# A nanobody interface with an L7Ae-family protein

A glutamate in a loop of the target lies where the three complementarity-determining regions (CDRs) of the starting nanobody converge. The target is a ribosomal protein L7Ae/L30e/S12e/Gadd45 domain-containing protein from the FCB group.

Target sequence: MSELDSEAASALASLVGIGCQSGDTVMGLSAVRRARELAFVFADAELAQGTLGELSRLRGSGTRVYRVTPLRLLTAAAGREDVLVVGIKPGSLADGIAKKM

Starting nanobody sequence: QVQLVESGGGLVQPGGSLRLSCAASGFTFSAYFQNWYRQVPGQGLEWVTSIYNKGLTFYADSVKGRFTVSRDNPKSTVSLQMNSLKPEDTGVYYCMAANADSEDDRHWGQGTQVTVSS

The predicted pose of the binder on its target:
Amino acid sequence: MSELDSEAASALASLVGIGCQSGDTVMGLSAVRRARELAFVFADAELAQGTLGELSRLRGSGTRVYRVTPLRLLTAAAGREDVLVVGIKPGSLADGIAKKM
Amino acid sequence: QVQLVESGGGLVQPGGSLRLSCAASGFTFSAYFQNWYRQVPGQGLEWVTSIYNKGLTFYADSVKGRFTVSRDNPKSTVSLQMNSLKPEDTGVYYCMAANADSEDDRHWGQGTQVTVSS
């Protein structure tokens, strides 16, 4: 899976936070596993290798998967310094994130 | 039984130093990343620092350069060296262990008081 550097990750943080309020951002591994469809997954390198492999396989369904370390670069504004995975549902938020990448 | 026990708090003058320690038991220490939070009087809980089992460390801007977090996996301990302490560092410091692969698996210590005052 590709690495997203700190500068790029920081540039996306406000969009990720907007998604938390709108319900378009899902926080945490359990939420990502339950989601039916995701445009993006951002995963911290602290995750176990098997978990990172599982998330990387979502690319087979069209999900864009990136490693971001520390993940709090994306999630701190939402008050979630304790999660290692975040997902973005398809839609206008995901389109906006794609434009900034 | 899972336990996290903080120690090392106390009263110190501005510019002084303290070393906090957090002793963990009852879980596989290497499966968790370790965190320090603080509760400043009249404010909410504030993240201070994290240390990953894989070795990376991260700090809040307010403490960067002054605080150093470390972990000793064989002894199941995490430590926080606090230098150049300021009155705004006063608060109750909590360690928190979070499972890297399960957000619901988190453990908190009881807290230790740090007071920075003349």
């Amino acid at each position: 899976m590709s690495e997203l550097d700190s500068e790029a990750a920081s540039a996306l943080a406000s969009l990720v936070g907007i998604g938390c309020q709108s319900g378009d951002t899902v926080m945490g591994l359990s939420a990502v596993r339950r989601a039916r469809e995701l445009a993006f997954v951002f995963a911290d390198a602290e995750l176990a290798q098997g978990t990172l492999g599982e998330l990387s396989r979502l690319r087979g369904s069209g999900t864009r998967v990136y490693r971001v370390t520390p993940l709090r670069l994306l999630t701190a504004a939402a008050g979630r310094e304790d999660v290692l995975v975040v997902g973005i549902k398809p839609g206008s938020l995901a389109d906006g994130i794609a434009k900034k990448m | 039984q899972v336990q996290l026990v903080e120690s090392g708090g106390g009263l110190v003058q501005p510019g002084g130093s303290l070393r906090l320690s957090c002793a963990a038991s009852g879980f596989t220490f290497s499966a968790y990343f370790q965190n320090w939070y603080r509760q400043v009087p009249g404010q909410g809980l504030e993240w201070v620092t994290s240390i990953y089992n894989k070795g990376l460390t991260f700090y809040a801007d307010s403490v960067k350069g002054r605080f150093t977090v470390s972990r000793d996996n064989p002894k199941s301990t995490v430590s926080l060296q606090m230098n150049s302490l300021k009155p705004e560092d006063t608060g109750v410091y909590y360690c928190m262990a979070a499972n890297a692969d399960s957000e619901d698996d988190r453990h908190w210590g009881q807290g230790t008081q740090v007071t920075v005052s003349s």

All structures and outcomes come from computation rather than experiment. Numbering is sequential along each chain, with no antibody scheme. Each trial edits the parent sequence, meaning the best binder so far, and is compared with it.

In the starting model, that glutamate, target E46, contacts binder F33, Y52, N53, K54 and A100. Binder W47 rests on target R72 and E81, and CDR3 extends to target G28 through S30, T51 and D82.

## CDR2 at target P70

Trial 1 assesses N to S at position 35 with F to K at position 58; the binder is predicted to greatly underperform the parent sequence. Binder N35, in CDR1, has no persistent target contact, while F58 lies against target P70. The variant cannot be placed reliably, and neither edit can be blamed alone.

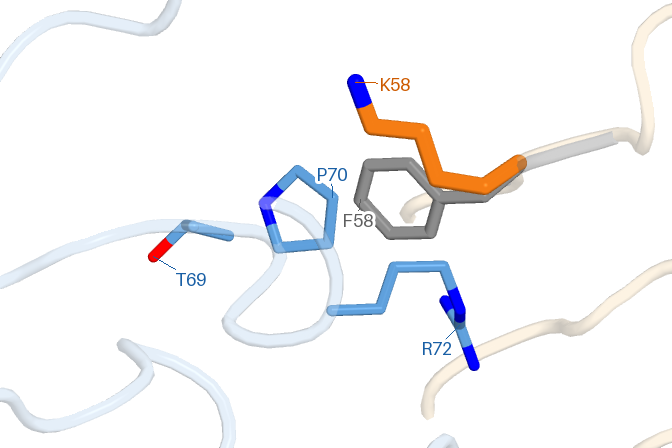
F to K at position 58, overlaid on the parent pose, with the old side chain gray, the new one orange and target T69, P70 and R72 blue. Here and below, any dashes link polar atoms that lie close in one sampled model; the discussion ignores those that don't recur across predictions.

Once F to Y at position 58 is made in trial 2, the modelled interaction is severely undermined. Adding only a hydroxyl to the ring that meets target P70 leaves the binding mode uncertain. The site may be unable to accommodate a polar group at the ring's tip.

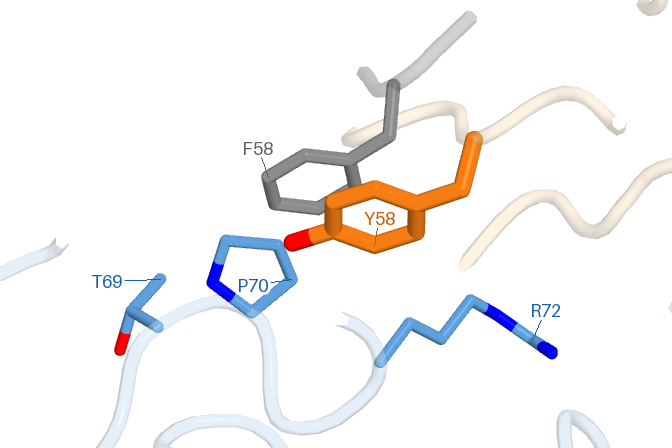
F to Y at position 58, beside target T69, P70 and R72.

## CDR3 at target T51, S30 and D82

Against the parent sequence, D to E at position 101 in trial 3 is predicted to give a far better binder. Both side chains hydrogen bond to target T51 and the A48 backbone, but glutamate also packs against target L47 and T51. Its extra methylene probably adds surface contact while preserving the polar bonds. Binder F33 loses contact with target E46. The edit is carried forward.

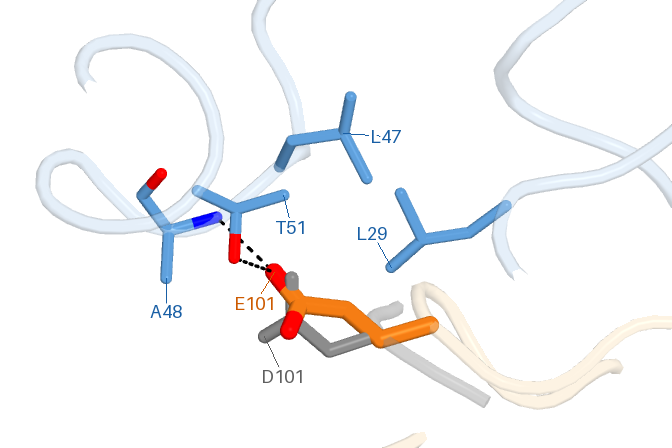
D to E at position 101, among target L29, L47, A48 and T51.

Trial 4 assesses E to D at position 103 with R to K at position 106; the binder is predicted to outperform the parent sequence. Binder D103 keeps hydrogen bonds to the target L29 and S30 backbone, gives up those to the A31 backbone and S30 side chain, and packs against G28 and L29 instead of G28 and S30. Binder K106 retains the salt bridge to target D82 without the arginine's close approach to target R80. Reduced repulsion or a closer fit could contribute, but the edits are not separated. Both are carried forward.

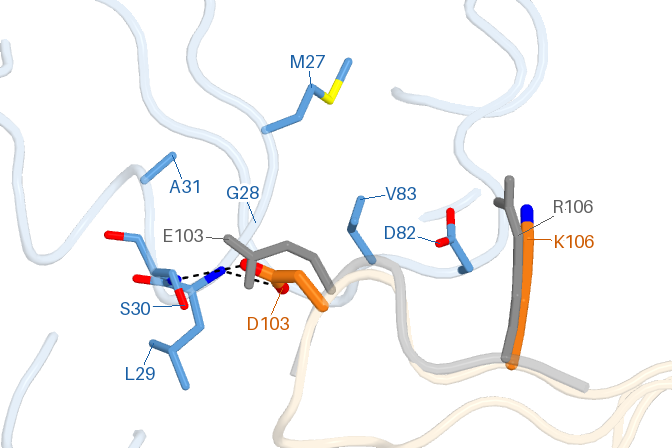
E to D at position 103 and R to K at position 106, with target M27 through A31, D82 and V83.

## CDR2 at target E46, with positions in CDR3

Once N to T at position 53 and N to S at position 99 are made in trial 5, the computed interaction is undermined. Binder T53 keeps the asparagine's backbone hydrogen bond to target E46 and adds side-chain bonding and packing there, while binder K54 loses its own backbone bond to E46. In CDR3, S99 grazes target L84, whereas N99 has no stable contact. These mixed changes do not identify a cause.

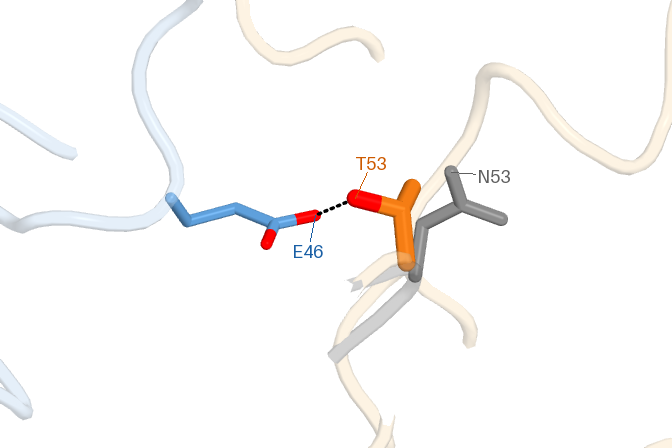
N to T at position 53, beside target E46.

In trial 6, N to E at position 53 with K to R at position 54 is predicted to leave a much poorer binder than the parent sequence. Binder K54 packs and bonds with target E46 and hydrogen bonds to the A45 and L47 backbone; R54 merely brushes A45 and E46. Binder E53 keeps its backbone bond but brings negative charge toward target E46. Lost lysine contacts, repulsion or both could be responsible.

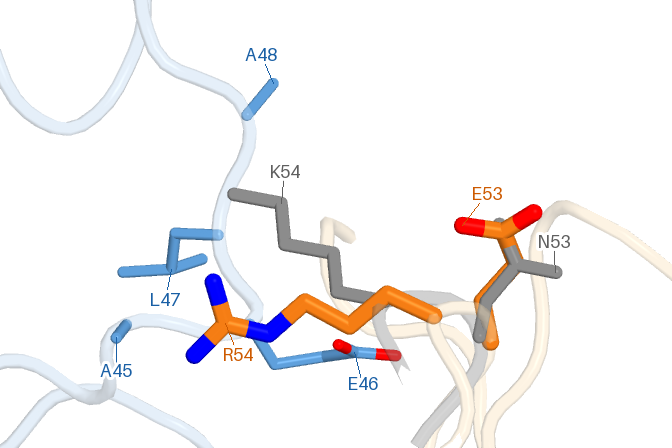
N to E at position 53 and K to R at position 54, along target A45 through A48.

Trial 7 assesses N to S at position 99 alone; the binder is predicted to fall far short of the parent sequence. Neither residue contacts the target steadily. Elsewhere, binder F58 loses packing with target T69, as does binder E101 with target T51, although binder D103 gains contacts with target S30. The asparagine may act indirectly by supporting the shape of CDR3.

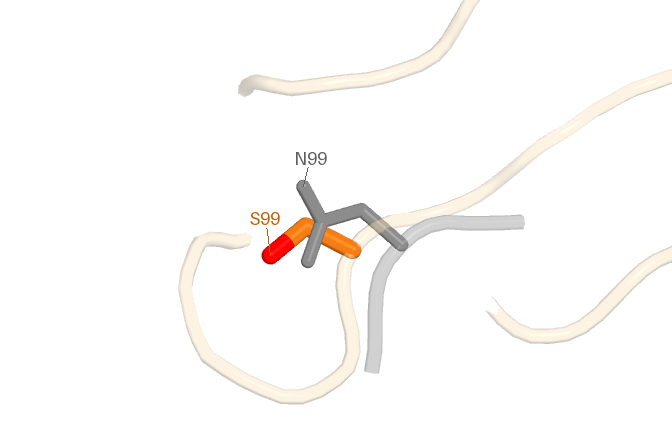
N to S at position 99, with no target residue near enough to draw.

Once N to H at position 53 and K to R at position 106 are made in trial 8, the predicted interaction is greatly weakened. Binder H53 adds packing and a hydrogen bond to target E46, and binder R106 supplements the salt bridge with a bond to the target D82 backbone. However, binder K54 loses hydrogen bonds to target E46 and L47, and binder F58 leaves target T69. These losses may outweigh the gains.

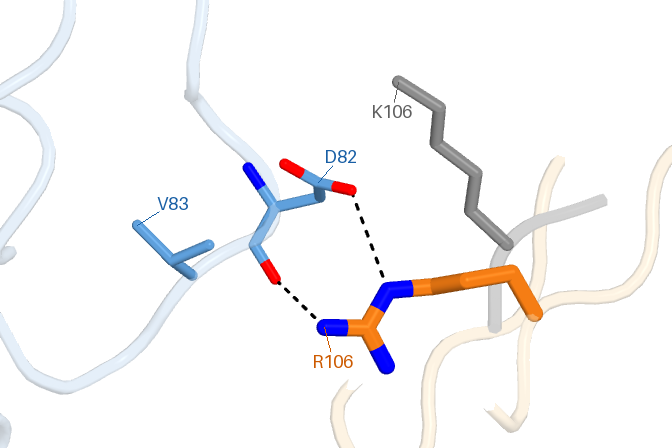
K to R at position 106, beside target D82 and V83.

Against the parent sequence, N to T at position 53 alone, in trial 9, is predicted to leave binding about unchanged. Binder T53 again adds packing and a hydrogen bond to target E46, while binder K54 loses its packing and backbone bond there, an apparently even exchange. This points to the position 99 edit as the liability in trial 5.

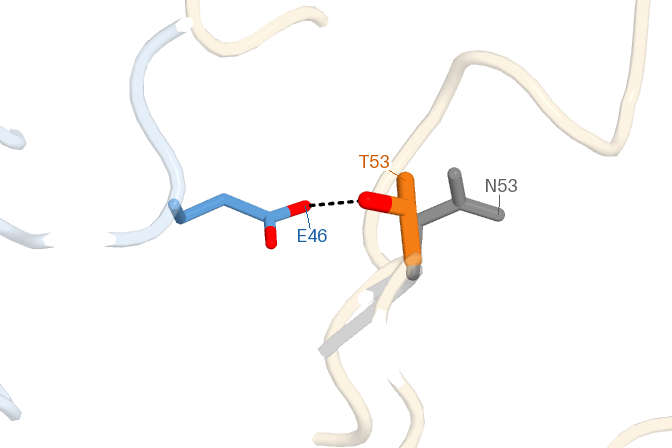
N to T at position 53, with target E46.

## Around target D82, L84 and T69

Trial 10 assesses D to S at position 104; the binder is expected to underperform the parent sequence. Binder D104, in CDR3, sits near the like-charged target D82, whereas S104 makes no lasting contact. Removing an apparent repulsion might be expected to help, so the contacts do not explain the result.

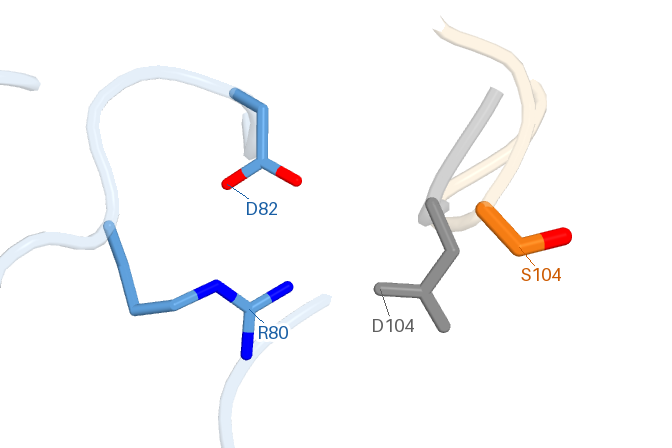
D to S at position 104, near target R80 and D82.

Once F to Y at position 33 and F to H at position 58 are made in trial 11, the modelled interaction is strongly undermined. In CDR1, Y33 retains packing with target L84 but loses D82; in CDR2, H58 retains target P70 but loses T69. More polar rings may suit these surfaces poorly, although each edit's share is unknown.

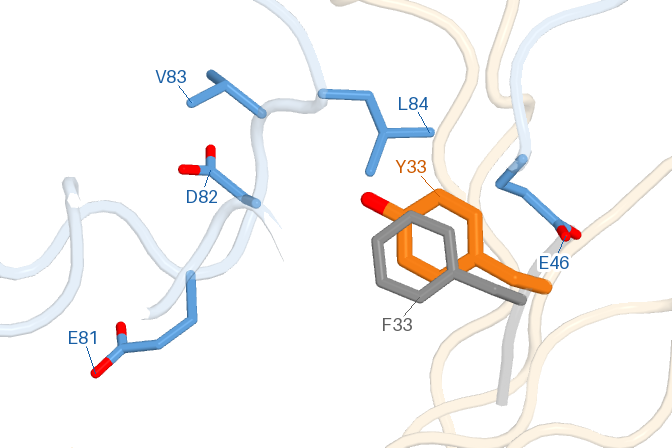
F to Y at position 33, with target E46 and E81 through L84.

In trial 12, L to S at position 56 is predicted to give a poorer binder than the parent sequence. Binder L56, in CDR2, only skims target T69, and serine has no consistent contact. Hydrophobic bulk may support the neighbouring interface residues, but so slight a contact offers little evidence.

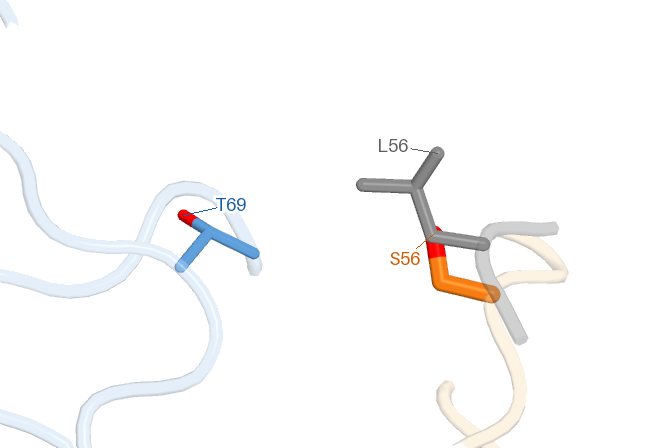
L to S at position 56, near target T69.

## The surface spanning target E46, T51 and L84

Trial 13 assesses A to N at position 100; the binder is predicted to underperform the parent sequence. Binder A100, in CDR3, lightly touches target E46, L47 and L84, whereas asparagine packs against E46. Its amide gains no hydrogen bond to the target, which may leave the cost of displacing water unpaid.

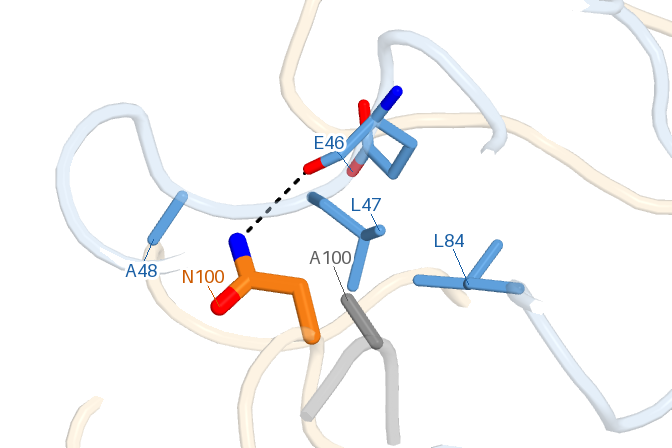
A to N at position 100, among target E46, L47, A48 and L84.

Once A to L at position 98 and E to G at position 101 are made in trial 14, the predicted interaction is strengthened. Binder A98 scarcely reaches target D82, whereas L98 packs against the hydrophobic target L84. Binder G101 gives up the glutamate's contacts with target A48 and T51 but bonds to T51 through its backbone. Binder F33 and L56 gain packing with target E46, while binder N53 and K54 lose bonds to target E46 and A45, respectively. Added hydrophobic contact and flexibility may let CDR3 settle differently, though neither edit is tested alone. Both are carried forward.

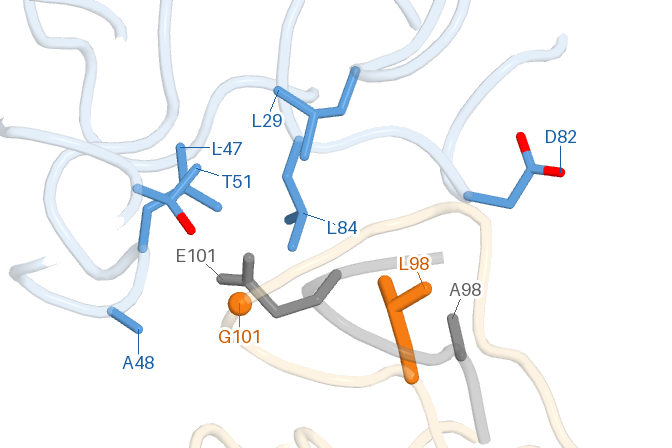
A to L at position 98 and E to G at position 101, with target L29, L47, A48, T51, D82 and L84.

Against the parent sequence, M to K at position 96 with S to V at position 102, in trial 15, is predicted to leave a poorer binder. Binder K96 turns a marginal contact with target D82 into a salt bridge, while V102, like the serine, just grazes target L29. The contacts do not account for the decline.

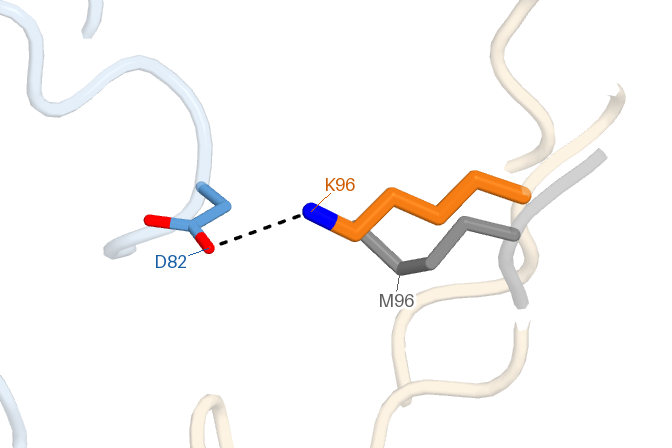
M to K at position 96, beside target D82.

Trial 16 assesses F to R at position 33 with L to V at position 56; the binder is predicted to perform far below the parent sequence. Binder F33 packs against target E46 and L84, and binder L56 against E46, but the variant has no dependable placement. Replacing a ring with a charge and shortening the leucine may each disrupt this packing.

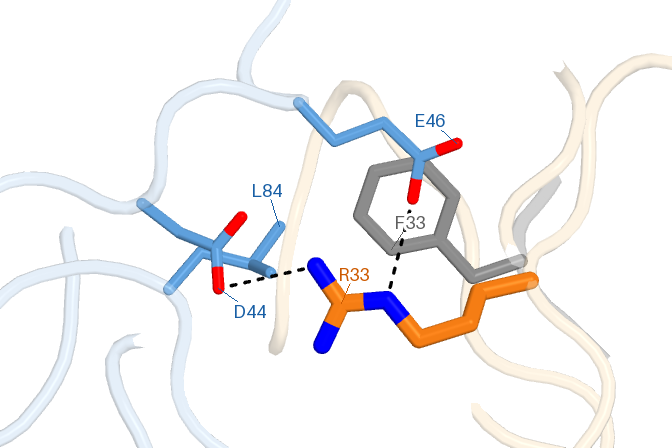
F to R at position 33, with target D44, E46 and L84.

## The whole interface

The best design comes from trial 14 and is predicted to bind far better than the starting nanobody, with a confidently modelled interface. It carries A to L at position 98, D to G at position 101 (by way of E), E to D at position 103 and R to K at position 106.

Final sequence: QVQLVESGGGLVQPGGSLRLSCAASGFTFSAYFQNWYRQVPGQGLEWVTSIYNKGLTFYADSVKGRFTVSRDNPKSTVSLQMNSLKPEDTGVYYCMALNAGSDDDKHWGQGTQVTVSS

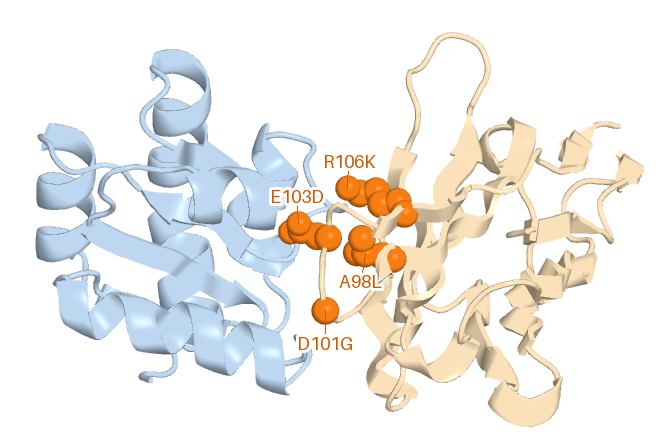
The final complex, with the target pale blue, the binder pale orange and side chains that differ from the start as orange spheres.

The predictions favor aromatic and aliphatic packing: binder F33 and L98 against target L84, binder F33, Y52 and L56 around target E46, and binder F58 on target P70. Binder Y52 also bonds to target D44, and binder W47 covers target R72 and E81, although neither is varied.

In CDR3, they favor small residues at positions 100 and 101, alongside L98, with backbones that bond to target A48 and T51. Binder D103 accepts hydrogen bonds from the backbone of target L29, L84 and V85, and binder D104 bonds to target S30. Binder K106 pairs with target D82, despite lying near target R80 in the final model.

The predictions also favor retaining binder N99 and, on the evidence of a paired edit, K54. They disfavor tyrosine at position 58, serine at 56, 99 or 104, and asparagine at 100, as well as the pairs that put a more polar residue at 33. An added hydrogen bond or salt bridge is not by itself enough to improve predicted binding.